Scientist: The target is a DUF4375 domain-containing protein from a Planctomycetaceae bacterium: MCPAPESLNLLVNSLNGIVDEISSRTASECFETDVPALPYPEQVVVLVFYLDMEVHCDSFEKWMSNPTGALVQETIGILRGIGAHAAADLAACAVKVLPEGLAHDYRERHEQLDQLSDSQLDTLDTLSEAYEMYREDTLRKALMLWKEHDGK

The starting design is a 70-residue minibinder: MKEKFEKIKEKLEEIAIKYKGDVKKAVKEASKLARKFYEENSDDDDDEEDKHNLIFMAMKYVYVKVVKLN

Predicted starting complex, target first:
């Protein structure tokens, strides 16, 4: 069965349109401050879009090290709330690679991630690869939540 | 930050076109460009948050551009 390649691209483009609109009206570019101040449907779209981009284009390690790392628990909660449980489980497993938990501060996060062993990095790569099969479902659920609250 | 992004936007578009067959490489090259540009145009390495934000904007721009090209 040939996948529907344009449906994933359409989902990404639709979510990006929403993210671009949100970015156009936020004055600050401080991710960890700006995103929690947004209405919940906007938080869903922003956090899911960036999770998907970072994991697909790199890894859960990058997701945790970038400004998105300040909001990993919020992202996991959102994934569960929209029913994207496989993605939520993978993200939670990625955070659990750090037994003390992921620091909120970007400098502390980088220090934690710089100290990961090769085995811990391999685990993150495995989780990142596993996320690929859930991309479309995850993005669709985020867009559906948006449409239920704002686009309708 | 928008000023710095606008200065590299044209080069980011060139990256998206050049690497449109490999989105991961395109995004990686965008990240490298943004990091290099920030380092060349900032004497203050303690602004890690601003550097990460420029890299974020570059990655997103190139990512979406590649997706639209495919």
């Amino acid at each position: 069965m040939c996948p529907a390649p344009e449906s994933l691209n359409l989902l990404v483009n639709s979510l990006n349109g929403i993210v671009d609109e949100i970015s156009s009206r936020t004055a600050s570019e401080c991710f960890e401050t700006d995103v929690p101040a947004l209405p919940y449907p906007e938080q869903v779209v922003v956090l899911v879009f960036y999770l998907d981009m970072e994991v697909h284009c790199d890894s859960f390690e990058k997701w945790m090290s970038n400004p998105t790392g300040a909001l990993v628990q919020e992202t996991i909660g959102i994934l569960r709330g929209i029913g994207a449980h496989a993605a939520a489980d993978l993200a939670a497993c990625a955070v659990k690679v750090l037994p003390e938990g992921l620091a909120h501060d970007y400098r502390e996060r980088h220090e934690q991630l710089d100290q990961l062993s090769d085995s811990q990095l391999d685990t993150l790569d495995t989780l990142s690869e596993a996320y690929e099969m859930y991309r479309e479902d995850t993005l669709r659920k985020a867009l559906m939540l948006w449409k239920e609250h704002d686009g309708k | 930050m928008k000023e710095k992004f606008e200065k590299i936007k044209e080069k980011l578009e060139e990256i998206a076109i050049k690497y449109k067959g490999d989105v991961k490489k395109a995004v990686k090259e965008a990240s490298k460009l943004a990091r290099k540009f920030y380092e060349e145009n900032s004497d203050d390495d303690d602004d890690e948050e601003d550097k990460h934000n420029l890299i974020f904007m570059a990655m997103k721009y190139v990512y979406v551009k590649v997706v639209k090209l495919n």

Where do they meet?

Colleague: Mostly along the binder's third helix, whose Phe56, Met59, Lys60 and Tyr63 cover a largely helical target surface around Phe49, Tyr50 and Met53. The binder's second helix reaches target His56 and Cys57. All structures and binding outcomes here are computed, not measured.

Scientist: Each step builds on the best design so far, the working design. Is K2Y/H52L expected to keep, gain or lose binding?

Colleague: Likely to keep it, and the working design stays as it is. In the binder's third helix, Leu52 rests against target Tyr106, whereas histidine lay against target His110. Binder position 2, in the first helix, goes from grazing target Glu29 to having no lasting contact.

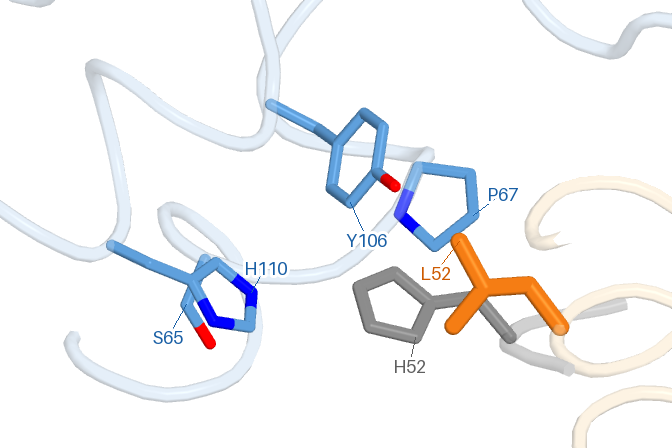
H52L, old side chain gray and new orange, with target Ser65, Pro67, Tyr106 and His110 in blue. Throughout, dashed lines are the polar contacts of just the one model drawn; a bond that most other predictions lack is treated as absent in the text.

Scientist: Is E49D/K60Y worse at binding than the working design?

Colleague: Yes, predicted to be far worse, with no reliable placement on the target. Binder Lys60 had a hydrogen bond to target Asn16 and a salt bridge to Asp20, and lay against Val19, Phe49, Tyr50 and Met53. Disturbing that seems likelier to matter than shortening binder Glu49, near target Glu32, but the changes are not separated.

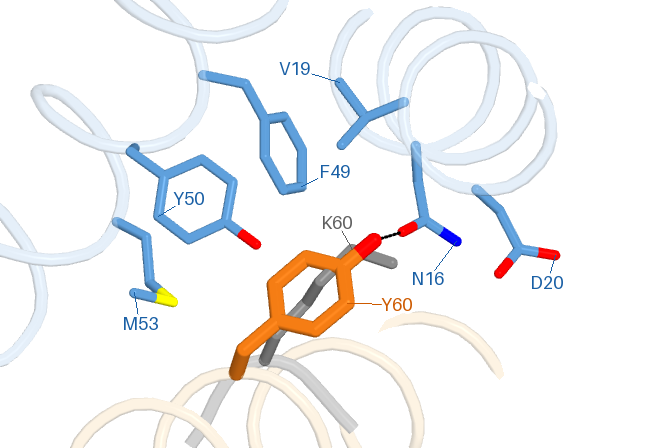
K60Y among target Asn16, Asp20, Phe49, Tyr50 and Met53.

Scientist: Does V27T leave binding intact?

Colleague: Yes, and it improves predicted binding, so it is carried forward. This second-helix position touches target Cys57 both before and after gaining a hydroxyl. Binder Glu49 no longer sits near the like charge of target Glu32, which may help, but binder Phe56 loses target Phe31 and Thr68. The contacts give no clear explanation.

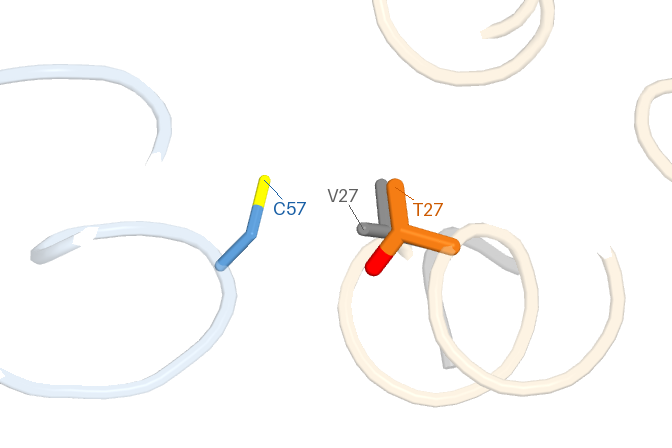
V27T beside target Cys57.

Scientist: Were the binder to carry E48P/Y63R, how would it fare?

Colleague: Likely far worse, with no dependable binding arrangement. Binder Tyr63 lay against target Val12, Met53, His56 and Cys57 and hydrogen-bonded to Arg135, which an arginine might repel. Binder Glu48 only brushed target Tyr106, but proline could disturb the start of the third helix, so either change may contribute.

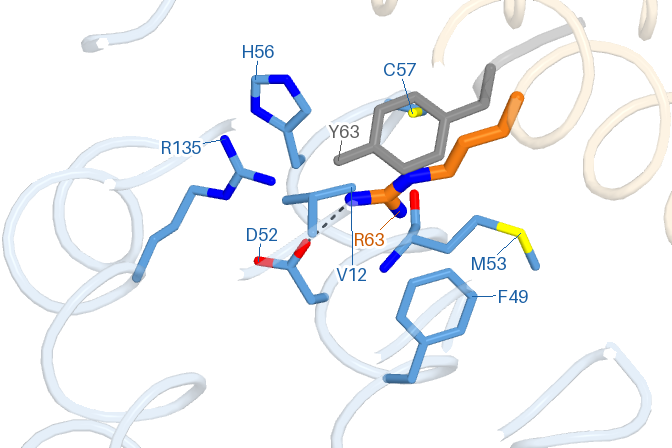
Y63R with target Val12, Met53, His56, Cys57 and Arg135.

Scientist: Should E49D/K60D keep, gain or lose binding?

Colleague: Likely to lose a great deal, and the complex cannot be modelled with confidence. Binder Glu49 was touching target Cys30. Aspartate at binder position 60 would face the negative charge of target Asp20 and lack lysine's long hydrocarbon stretch, a plausible cause, though E49D may share the blame.

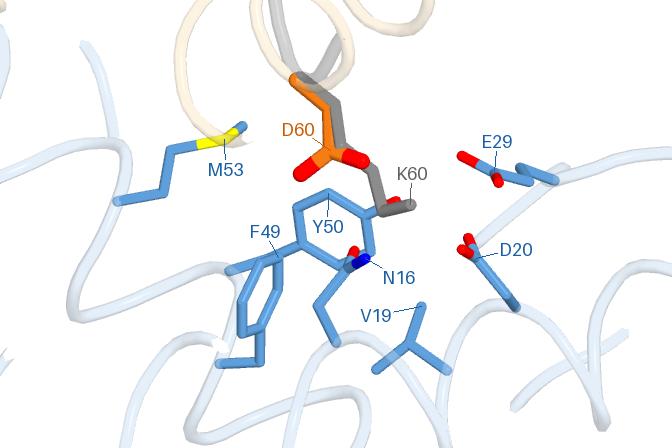
K60D laid onto the earlier design's pose, with target Asn16, Asp20, Tyr50 and Met53.

Scientist: Is V64L worse at binding than the working design?

Colleague: Yes, predicted to be worse. Both side chains meet target Asn16 from the third helix, so the contacts do not explain it. Leucine may be too bulky beside that polar residue.

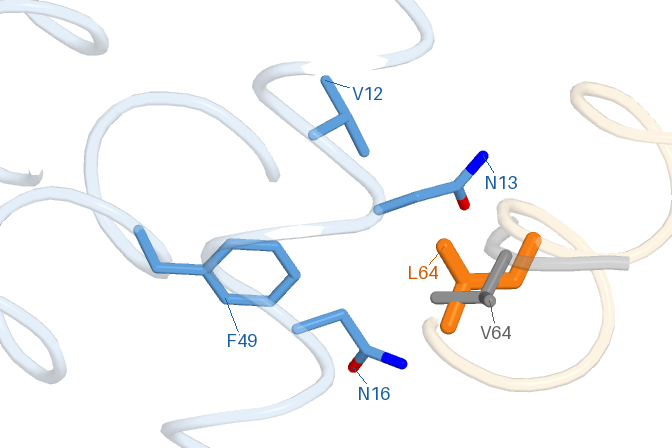
V64L near target Val12, Asn13, Asn16 and Phe49.

Scientist: Does K24E/N70T leave binding intact?

Colleague: No, it severely impairs predicted binding. Binder Lys24, in the second helix, donated hydrogen bonds to the backbone of target His56 and Asp58. Glutamate still touches target Cys57 but cannot donate those bonds. That is the likelier cause, since the binder's last residue only skims target Asn9 in either form.

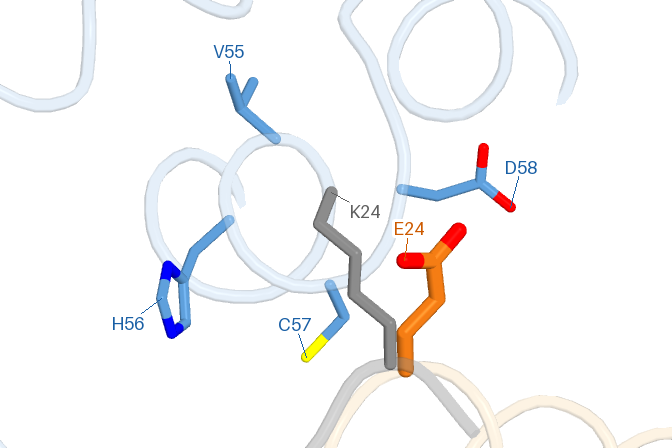
K24E beside target Val55, His56, Cys57 and Asp58.

Scientist: How would the binder fare with H52D/K60F?

Colleague: Likely better, and both changes join the working design. Binder Phe60 gives up lysine's polar bonds but keeps target Val19, Phe49, Tyr50 and Met53, a hydrophobic patch that should suit its ring. Binder Asp52 retains histidine's hydrogen bond to target Tyr106 while losing Pro67. The binder shifts, its Lys9 pairing with target Asp20 and its Tyr63 releasing target Val12, Cys57 and Arg135. Neither change can take sole credit.

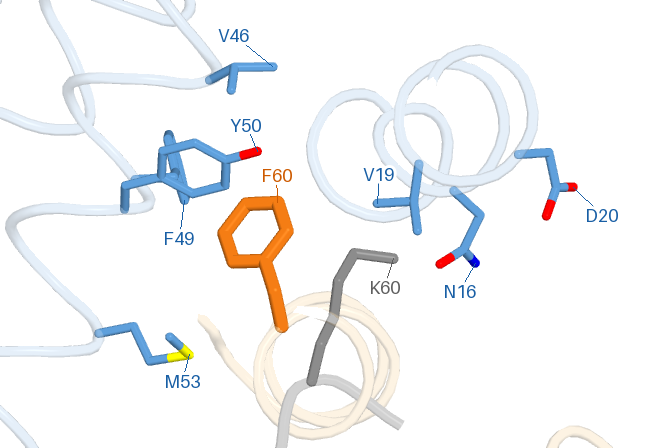
K60F among target Val19, Asp20, Phe49, Tyr50 and Met53.

Scientist: Is N53W expected to keep, gain or lose binding?

Colleague: Likely to lose it by a wide margin. Binder Asn53, in the third helix, hydrogen-bonded to the backbone of target Glu29. Tryptophan keeps target Phe31 and reaches Pro67, but forfeits that bond. Its bulk may be why the binder moves, breaking the salt bridge from its Lys9 to target Asp20.

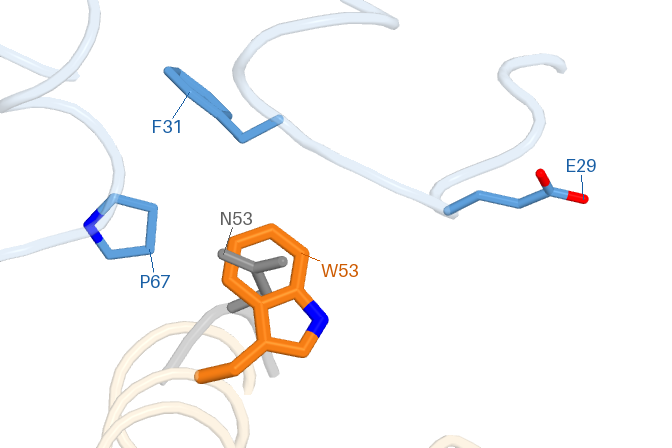
N53W with target Glu29, Phe31 and Pro67.

Scientist: Is S42P/M59F worse at binding than the working design?

Colleague: No, it is predicted to be better, and both changes are kept. Binder Met59 touched only target Met53, while phenylalanine spans Met53, Glu54 and Cys57. The binder resettles, bringing its Val23 onto target Cys57 and its Phe60 onto target Ser23. Binder position 42 has no stable contact either way, though proline might help by stiffening that loop.

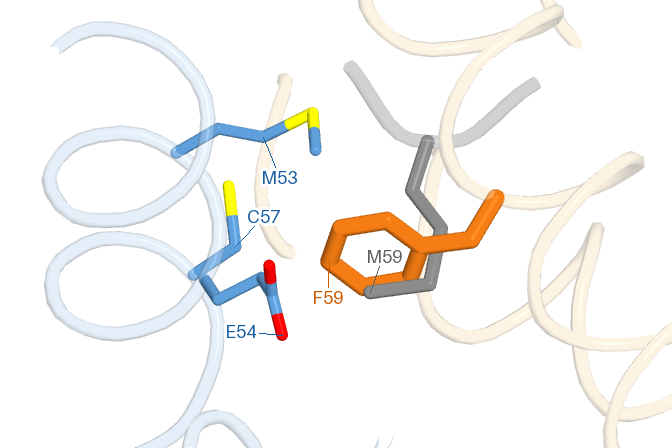
M59F beside target Met53, Glu54 and Cys57.

Scientist: Does T27Y/E48R leave binding intact?

Colleague: No, predicted binding falls sharply. Binder Thr27 only grazed target Cys57, whereas tyrosine presses on Met53 and Cys57 and hydrogen-bonds to Glu54. However, the binder shifts and its Phe60 loses target Ser23 and Met53, so the larger ring may act as a wedge. Binder Arg48 loses glutamate's faint contact with target Tyr106.

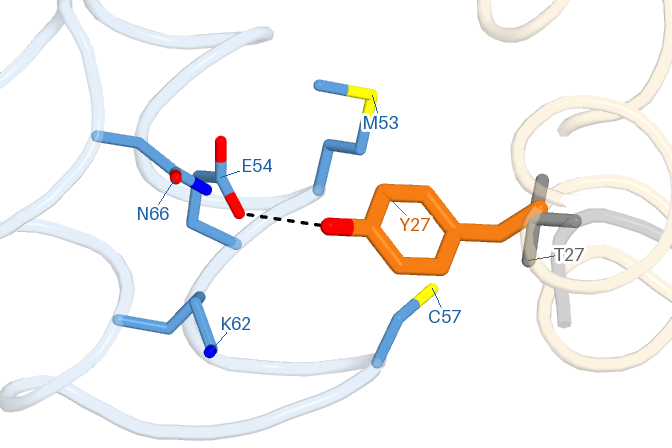
T27Y near target Met53, Glu54 and Cys57.

Scientist: Were the binder to carry K11E/F60Y, how would it compare?

Colleague: Likely far worse. Binder Tyr60 keeps target Val19, Tyr50 and Met53 but loses Ser23, and its hydroxyl may be costly to bury. Binder position 11 has no persistent target contact, although reversing its charge could affect the first helix.

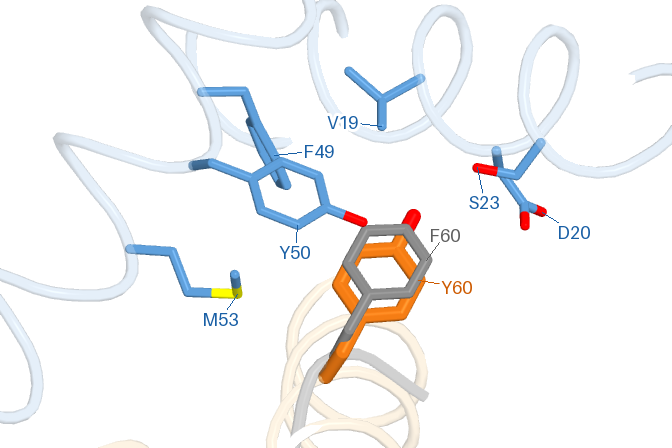
F60Y among target Val19, Ser23, Tyr50 and Met53.

Scientist: Would F60L/V64T keep, gain or lose binding?

Colleague: Likely to lose binding. Binder Leu60 holds target Tyr50 and Met53 but no longer reaches Val19 or Ser23. Binder Thr64 still touches target Asn16, without valine's backbone hydrogen bond to it or contact with Asp20. Both changes appear to thin the interface.

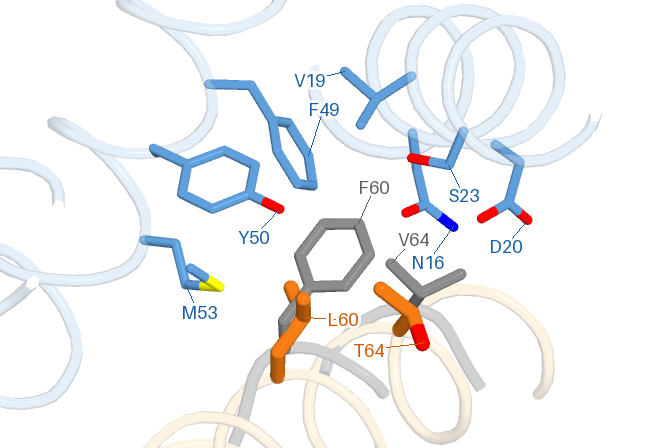
F60L/V64T with target Asn16, Val19, Asp20, Ser23, Tyr50 and Met53.

Scientist: Is T27F/F60K worse at binding than the working design?

Colleague: Yes, far worse in the prediction. Binder Lys60 recovers its bonds to target Asn16 and Asp20 but loses Val19 and Ser23. Binder Phe27 settles on target Met53 and Cys57 while binder Phe59 loses both, suggesting that the rings compete for one surface.

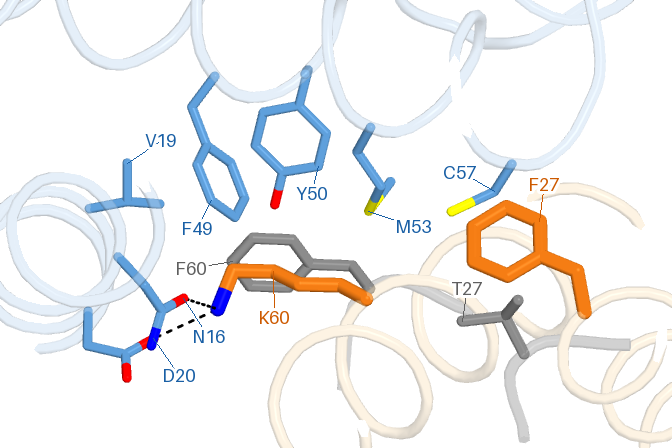
T27F/F60K with target Asn16, Asp20, Met53 and Cys57.

Scientist: Does F59E leave binding intact?

Colleague: Yes, predicted binding is essentially untouched, though the working design keeps phenylalanine. Glutamate trades packing against target Met53, Glu54 and Cys57 for a salt bridge with target Lys62. A charge pair can apparently stand in for the ring here.

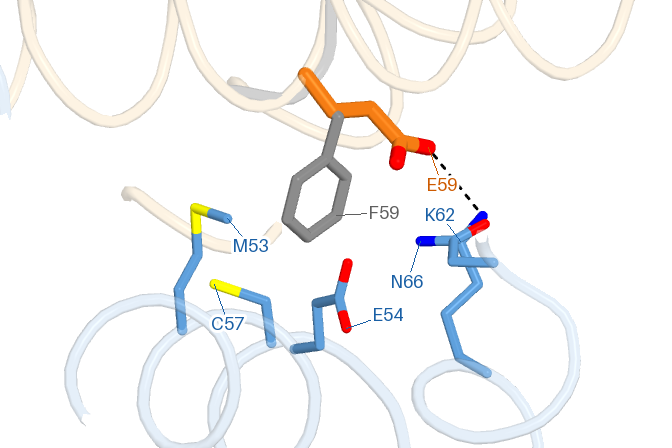
F59E near target Met53, Glu54, Cys57 and Lys62.

Scientist: How would the binder fare with E49Y/Y63L?

Colleague: Likely far worse, with no trustworthy placement. Binder Tyr63 covered target Phe49, Met53 and Cys57, which leucine may be too small to do. Replacing binder Glu49, which touched target Tyr106, removes a like charge near target Glu32 but adds bulk. Their effects cannot be told apart.

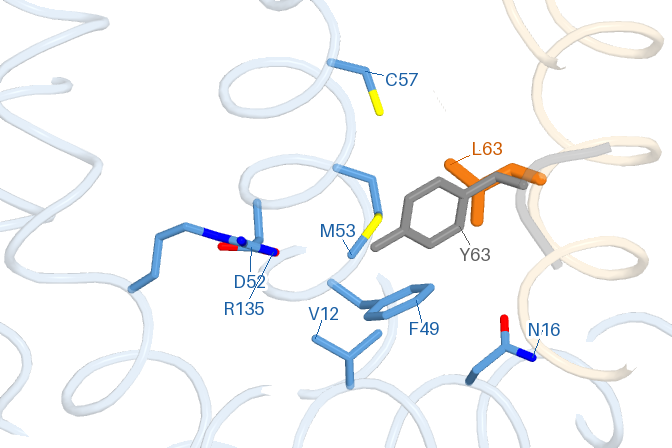
Y63L with target Phe49, Met53, Cys57 and Arg135.

Scientist: Is F56V/F59K expected to keep, gain or lose binding?

Colleague: Likely to lose heavily. Binder Val56 keeps target Tyr50 and Asn66 but loses Phe31 and Pro67, and the binder shifts. Binder Lys59 keeps target Met53, loses Cys57 and forms a salt bridge with Glu54. Since binder position 59 tolerates glutamate, I suspect the missing ring at 56, though lysine could also be repelled by target Lys62.

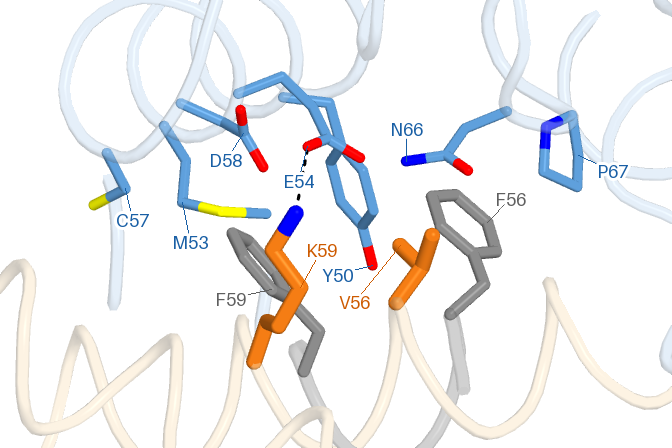
F56V/F59K with target Tyr50, Met53, Glu54, Asn66 and Pro67.

Scientist: Which design comes out best overall?

Colleague: The one carrying V27T/S42P/H52D/M59F/K60F, predicted to bind far better than the start, with a confidently modelled interface: MKEKFEKIKEKLEEIAIKYKGDVKKATKEASKLARKFYEENPDDDDDEEDKDNLIFMAFFYVYVKVVKLN

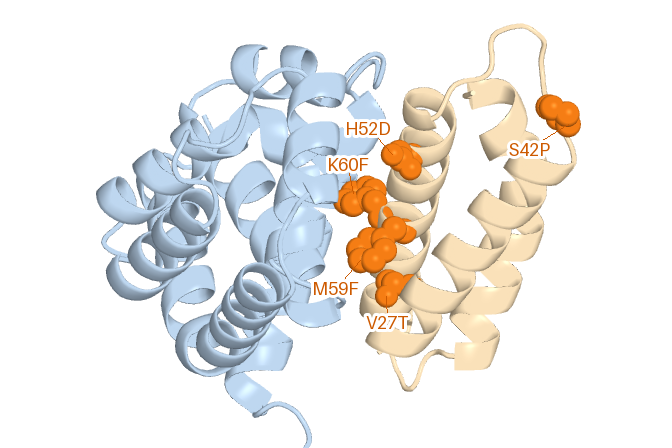
The final complex, target pale blue and binder pale orange, with side chains that differ from the start as orange spheres.

Scientist: What does this target want from a binder?

Colleague: The predictions favor an aromatic face on the third helix: binder Phe56 against target Phe31, Tyr50 and Pro67, binder Phe60 against target Val19, Ser23, Tyr50 and Met53, and binder Tyr63 against target Phe49, Met53 and Cys57. The evidence for all three comes from paired changes. Binder position 59 accepts either phenylalanine or glutamate.

Around that face, they favor a binder with compact Thr27 and Val64, with Lys24 beside target His56, Asp52 hydrogen-bonding to target Tyr106, and asparagine at 53. They argue against tryptophan at binder position 53 and leucine at 64 and, less directly, against rings at 27, glutamate at 24 and replacing Phe60, even with tyrosine.